# Side-chain replacements in a minibinder against a cyanobacterial thermonuclease family protein

The binder covered a mostly helical surface on a thermonuclease family protein from Cyanophyceae. This surface ran from a patch of aromatic and aliphatic side chains along the C-terminal helix, where charged residues bordered a nonpolar strip.

Target sequence: MPAGDEPMTDLSKCVFGKVTKIFDGDTFSFEVLRQGENLDFPGIEGLIRIRIACIDTPETKQGAIAHQAKNMLTRLVSDHNNHLWIEPSGKSHDRIVAWVFGKNPHEEHITDLGKVLVLTGQAKVLYNHLNDYPNKWESYIKAQAEAQLKRRGIWSKDCIEPDTFKILQRLWRCEDLLKEHRIEF

Starting binder, 70 residues: GLTRKEMLERLLTRTIIRLLRAILVKQGPATPENIKRMVEKVRKMNPVELIEELEKMTKQERVEFAKELV

A model of the two together, with the target as the first chain:
Amino acid sequence: MPAGDEPMTDLSKCVFGKVTKIFDGDTFSFEVLRQGENLDFPGIEGLIRIRIACIDTPETKQGAIAHQAKNMLTRLVSDHNNHLWIEPSGKSHDRIVAWVFGKNPHEEHITDLGKVLVLTGQAKVLYNHLNDYPNKWESYIKAQAEAQLKRRGIWSKDCIEPDTFKILQRLWRCEDLLKEHRIEF
Amino acid sequence: GLTRKEMLERLLTRTIIRLLRAILVKQGPATPENIKRMVEKVRKMNPVELIEELEKMTKQERVEFAKELV
């Protein structure tokens, strides 16, 4: 299975709906159109606000980097015809915290929008929340590691702790070795 | 909880396991028993030191290393 193998997302258990307004890179309004099978999560009906789980995008102090995160989310949503699936995981004030997925009718793959935001350097992983989700933990950390190593978005101006950077480099060197051995196939 | 460094080290260990598994699938017997033995041994190793050693090896040396773990 490839590194992004989170194929365990079962969209039948997710809530389907339409994005009606995007507030920033991690928050949008969502009109519920169809409930998930066996969903046991109260308050998922009508027009709700969604906060994308376990990531954080640049704050309102803002400048270009905050606009880039909102623009990326807007593009991802538009690429899915404004229709997404969500998997609720919690609540925060008046928002439903959720994992967010898109799937185009003519494609087989499911896109994890939060992970794409991390991979492109538009969002940071919230480690203390992510530790509770072992089936998402590895792929999200790997996505952030790639964004950091390639200095995407948020990471283009930040210093990475020297010890952490060494591990990132080793991770990517290991990926290169894996490719090398696969090519000789 | 786990620090960022510890989480990354665990990810590195898992990536090394994927590398060695790929080698065994191509070049050696990748039975479930052999994979289990390799995984148990790799998890006891320091992943930073291990990948540094693997980087110094030729492709054939890495194949032989993987076979010695099973």

All structures and binding outcomes here were computed predictions, not measurements. Each candidate was made from, and compared with, the best design so far, called the working design.

## Helix 1 and the target's C-terminal helix

The first candidate combined p.Leu2Ser, p.Lys5Arg and p.Leu19Tyr. Binder Leu2 had grazed target Asn131, Lys5 had rested on Ile167, and Leu19 had sat among Cys174, Leu177, Leu178 and His181. With these replacements, the binder ranked far below the working design in predicted binding. No reliable pose emerged. Tyrosine may have crowded the leucine's site, but its effect was not isolated.

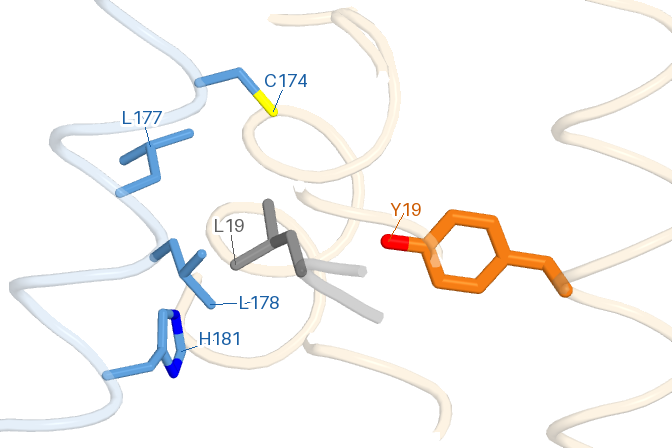
Replacement p.Leu19Tyr overlaid on the earlier pose, with the old side chain gray, the new one orange, and target Cys174, Leu177, Leu178 and His181 blue. In every panel, a dashed line is a polar contact in that particular model; the text goes by what most predictions agree on, which may be fewer bonds.

Next, p.Leu19Gln altered the same leucine, while p.Glu55Phe removed a binder glutamate that had paired with target Arg170 and touched Arg173. This variant, modelled against the target, showed a large loss in affinity. Its placement was uncertain, but a polar amide in a nonpolar site and a missing salt bridge were both plausible costs.

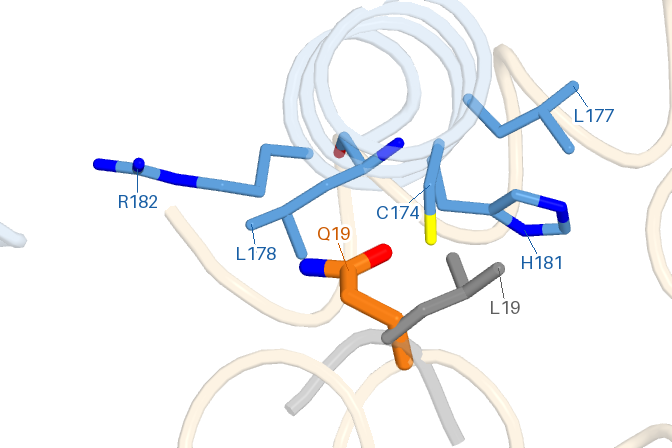
Replacement p.Leu19Gln on the earlier pose, beside target Cys174, Leu177, Leu178 and His181.

Replacements p.Ile23Lys, p.Lys26Arg and p.Lys59Gly faced the target's C-terminus. Binder Ile23 had touched target His181, Lys26 had hydrogen-bonded to the Glu184 backbone, and Lys59 had lain against Glu180, His181 and Glu184. Afterward, the binder was predicted to hold on far more loosely than the working design, without a settled position. Glycine may have both removed packing and weakened binder helix 4.

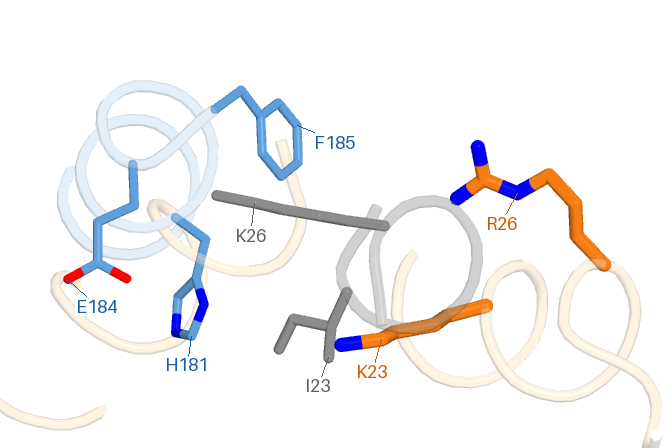
Replacements p.Lys26Arg and p.Ile23Lys on the earlier pose, near target His181, Glu184 and Phe185.

Another candidate carried p.Met7Ile, p.Leu8Phe and p.Arg14Lys. Binder Met7 had contacted target Tyr127, Trp137 and Ile141, Leu8 had met Leu168, and Arg14 had leaned on Trp137 while pairing with Glu138. The set was predicted to make a far looser binder than the working design. No dependable contacts explained this, although the retention of charge and nonpolar character suggested that shape mattered.

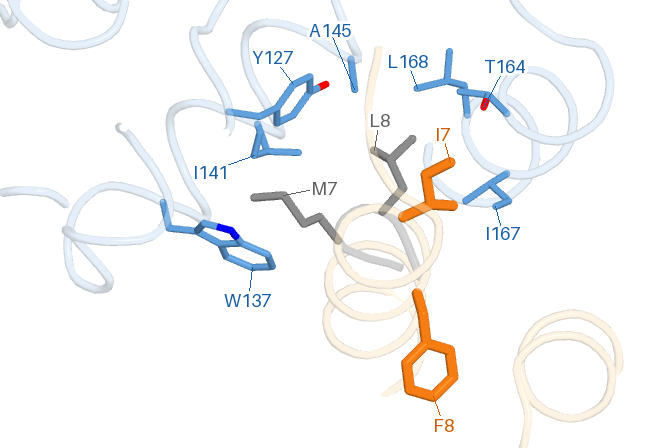
Replacements p.Leu8Phe and p.Met7Ile on the earlier pose, with target Tyr127, Trp137, Ile141 and Leu168.

Replacements p.Lys26Leu and p.Glu55Tyr removed the binder side chains that had bonded to the target's Glu184 backbone and Arg170. When they were introduced, the prediction was much looser binding, with no clear pose. Leucine's side chain cannot donate a hydrogen bond and tyrosine lacks glutamate's charge, so either could have contributed.

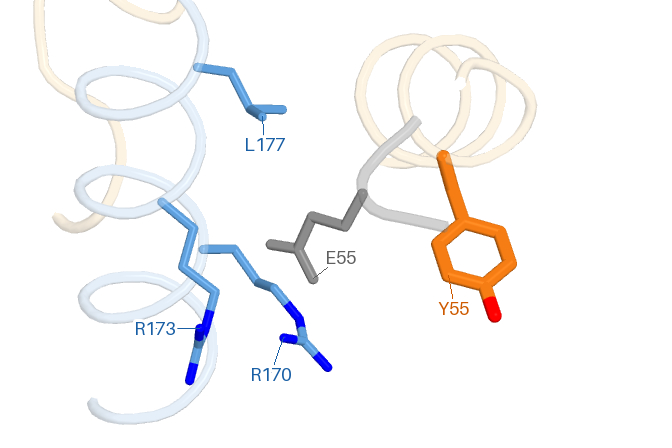
Replacement p.Glu55Tyr on the earlier pose, facing target Arg170, Arg173 and Leu177.

The pair p.Thr15Met and p.Ile51Gln changed two binder residues that had shared target Cys174. Thr15 had also touched target Leu171 and Glu175, and Ile51 had touched Arg170. With this pair, the binder's computed affinity ranked far below the working design's. Its contacts could not be trusted, leaving extra length at position 15 and polarity at 51 as possible causes.

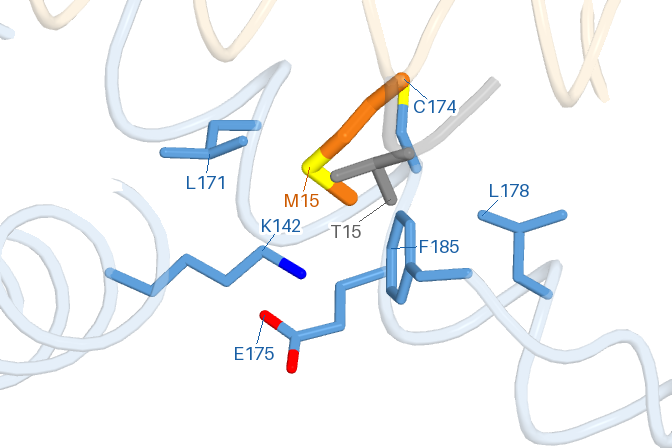
Replacement p.Thr15Met among target Lys142, Leu171, Cys174, Glu175 and Leu178.

The same threonine changed in p.Thr15Arg, alongside p.Asn46Gln at a binder loop residue with no lasting target contact. Assessed against the target, this variant showed a large predicted loss in affinity. No well-defined complex was available to explain it, and the starting sequence remained the working design.

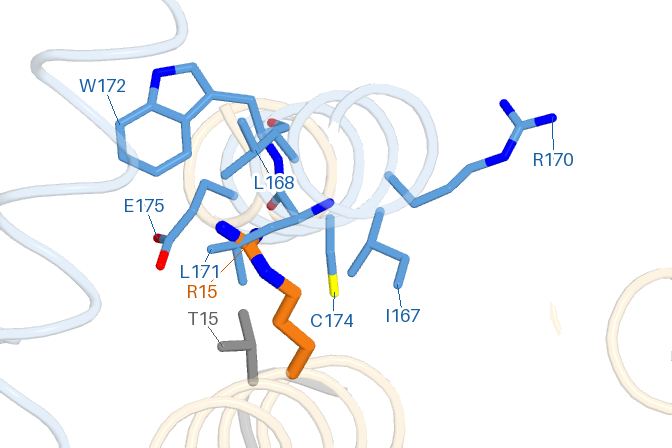
Replacement p.Thr15Arg on the earlier pose, near target Arg170, Leu171, Cys174 and Glu175.

## The pocket beside target Leu168

The next candidate joined p.Leu8Tyr to p.Lys59Arg. Binder Leu8 had reached only target Leu168, while Lys59 had lain along Glu180, His181 and Glu184. After these replacements, the binder was predicted to hold the target far more tightly, and it became the working design.

Binder Tyr8 nestled against target Ile141, Ala145, Thr164 and Leu168 and hydrogen-bonded to Gln148. Arg59 still touched target His181 and Glu184, adding a salt bridge to Glu184 and a hydrogen bond to the Glu180 backbone. The tyrosine ring probably filled space between two target helices while its hydroxyl found a polar partner, and arginine offered more hydrogen-bond donors than lysine. Neither replacement was tested alone.

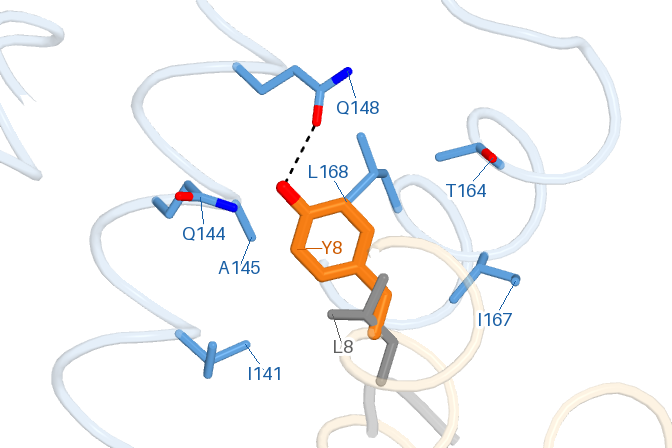
Replacement p.Leu8Tyr with target Ile141, Ala145, Gln148, Thr164 and Leu168.

Then p.Tyr8Ile removed that ring, p.Arg59Lys restored the lysine near target Glu184, and p.Ile51Leu reshaped a contact with target Arg170 and Cys174. Together they were expected to make the binder far looser than the working design, and no convincing pose was found. Isoleucine has neither tyrosine's reach nor its hydroxyl, a plausible cause, though the other replacements could have shared responsibility.

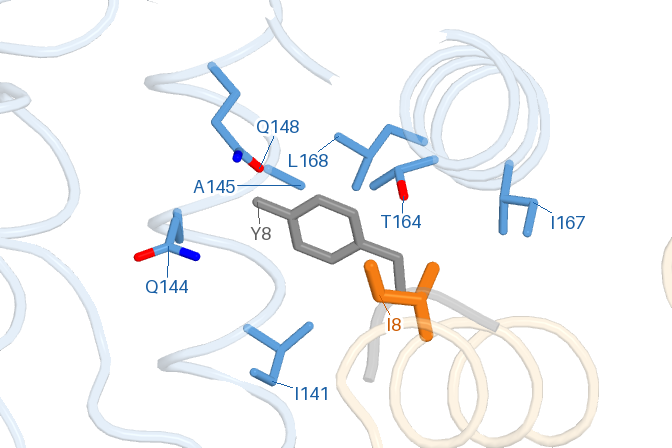
Replacement p.Tyr8Ile with target Ile141, Gln144, Gln148 and Leu168.

## The surfaces around target Tyr127 and Arg170

Replacements p.Leu2Tyr, p.Arg4Asp and p.Ile51Met came together. In the working design, binder Leu2 had touched target Asn131 and made a backbone hydrogen bond with Asn128. Arg4 had contacted target Tyr127 and Trp155 and hydrogen-bonded to Gln148, while Ile51 had met Arg170 and Cys174. With all three, the binder ranked above the working design in predicted binding and took its place.

Binder Tyr2 lay against target Tyr127 and Asn131, Asp4 hydrogen-bonded to Tyr127, and Met51 extended the isoleucine's contacts to Arg173 and Leu177. Elsewhere, binder Glu52 switched its salt bridge from target Arg170 to Lys166, and binder Lys5 and Glu55 gained packing against Asp163 and Arg170, respectively. This candidate alone could not show which change mattered.

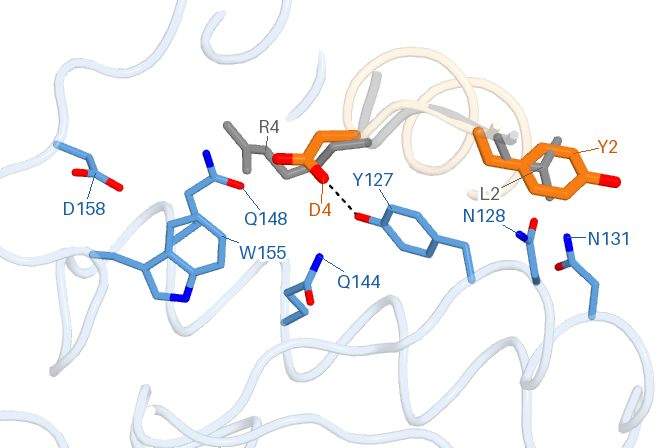
Replacements p.Arg4Asp and p.Leu2Tyr near target Tyr127, Asn128, Asn131, Gln148 and Trp155.

The reversions p.Tyr2Leu and p.Met51Ile withdrew the ring beside target Tyr127 and the longer chain reaching Leu177, leaving binder Asp4 in place. This variant showed essentially no change in computed affinity, so the working design kept Tyr2 and Met51. Leu2 touched only target Tyr127, Ile51 retreated to Arg170 and Cys174, and binder Glu52 regained Arg170. Asp4 therefore seemed to account for most of the preceding gain, perhaps through its hydrogen bond or because a negative charge suits the start of a helix.

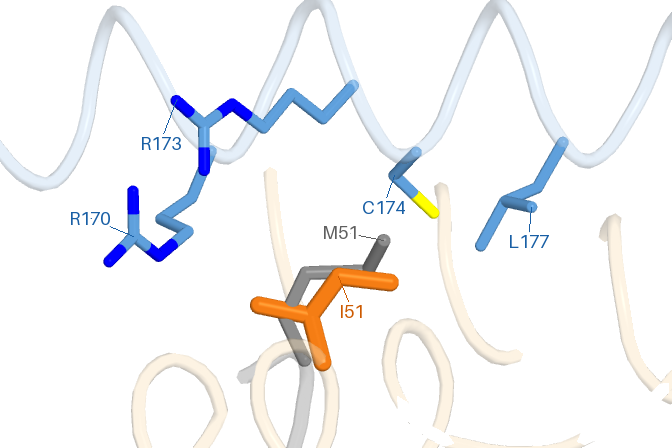
Replacement p.Met51Ile against target Arg170, Arg173, Cys174 and Leu177.

## The center of the interface and its charged borders

A further candidate combined p.Leu11Glu, p.Thr15Ile and p.Met51Phe. Binder Leu11 had been surrounded by target Trp137, Glu138, Ile141, Lys142 and Leu171, while Thr15 and Met51 had both touched Cys174. After these changes, the modelled binder held on far more loosely than the working design and lacked a reliable placement. Burying a carboxylate near target Glu138 was probably unfavorable, although the two bulkier side chains may also have interfered.

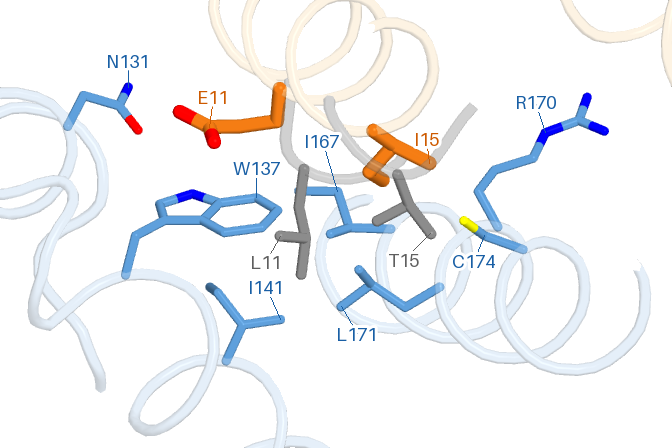
Replacements p.Leu11Glu and p.Thr15Ile with target Trp137, Ile141, Leu171 and Cys174.

Replacements p.Lys5His, p.Glu52Arg and p.Glu55Lys changed binder residues that had formed salt bridges with target Asp163, Lys166 and Arg170, respectively. They were predicted to make a much looser binder than the working design. The new contacts were uncertain, but the charge reversals probably set positive side chains against an already positive stretch of the target. Histidine, being mostly neutral, would also be a weaker partner for aspartate.

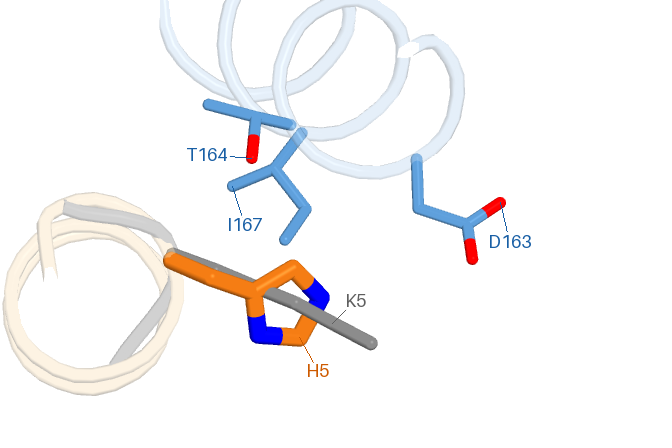
Replacement p.Lys5His beside target Asp163, Thr164 and Ile167.

Replacement p.Thr15Arg returned, now with p.Val25Glu and p.Val70Ile. Binder Thr15 had still contacted target Leu171, Cys174 and Glu175, whereas neither valine had consistently met the target. When these were introduced, predicted binding stayed about level, and the working design was retained. Arg15 formed salt bridges with target Glu138 and Glu175 but approached Lys142, and binder Tyr8 picked up target Ile167. Repulsion from the lysine and lost packing may have offset the new ion pairs.

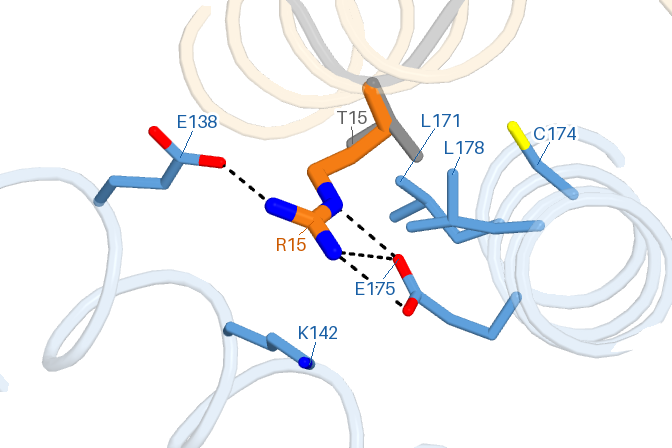
Replacement p.Thr15Arg among target Glu138, Lys142, Leu171 and Glu175.

The same p.Thr15Arg was then paired with p.Arg10Leu, at a binder arginine that had rested on target Trp137. With this pair, the binder ranked far below the working design in predicted affinity, and no trustworthy contacts showed why. Because Arg15 had been tolerated in one of its three settings, its effect probably depended on the surrounding sequence, and losing Arg10 could not be blamed alone.

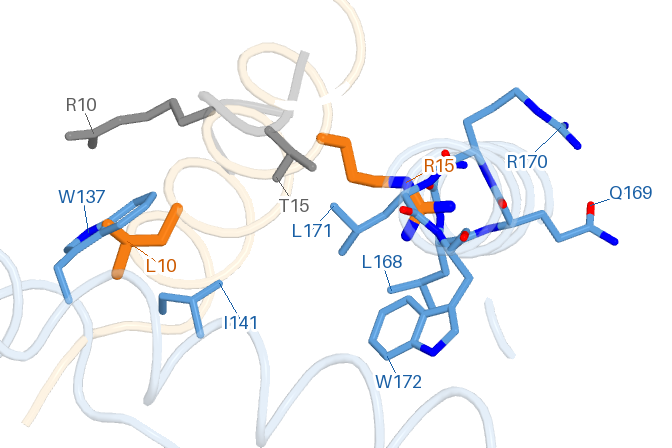
Replacements p.Thr15Arg and p.Arg10Leu on the earlier pose, with target Trp137, Ile141 and Leu171.

## The whole interface

The best design overall carried p.Leu2Tyr, p.Arg4Asp, p.Leu8Tyr, p.Ile51Met and p.Lys59Arg. It was predicted to bind far better than the starting design, with a confidently modelled interface.

Final sequence: GYTDKEMYERLLTRTIIRLLRAILVKQGPATPENIKRMVEKVRKMNPVELMEELEKMTRQERVEFAKELV

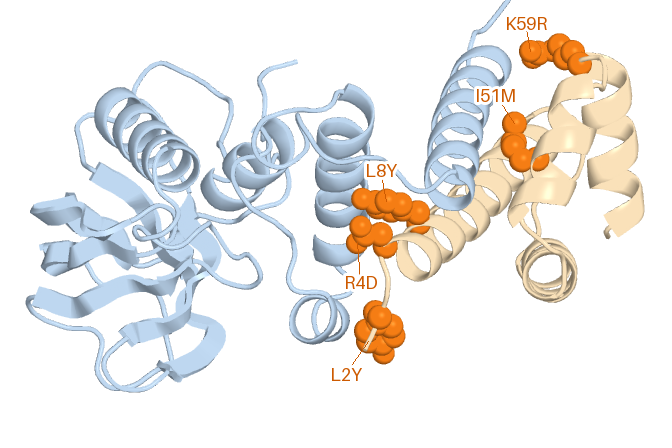
The final complex, with the target pale blue, the binder pale orange and side chains that differ from the start shown as orange spheres.

The predictions favored a binder with tyrosine at position 8, filling the pocket beside target Leu168 and hydrogen-bonding to Gln144 and Gln148, together with arginine at 59 near target Glu180. They also favored aspartate at 4 against target Tyr127. Position 2 accepted leucine or tyrosine, and position 51 isoleucine or methionine. Every working design kept nonpolar Met7, Leu11, Leu12 and Leu19 and a compact Thr15 along helix 1. At the borders, binder Lys5, Glu52 and Glu55 complemented the charges of target Asp163, Lys166 and Arg170.

The predictions disfavored candidates with a charge at binder position 11, a polar or aromatic residue at 19, glycine at 59, or loss of the acids at 52 and 55, and no candidate with arginine at 15 brought a gain. These cautions all came from combined replacements, so they applied more firmly to the combinations than to any single residue.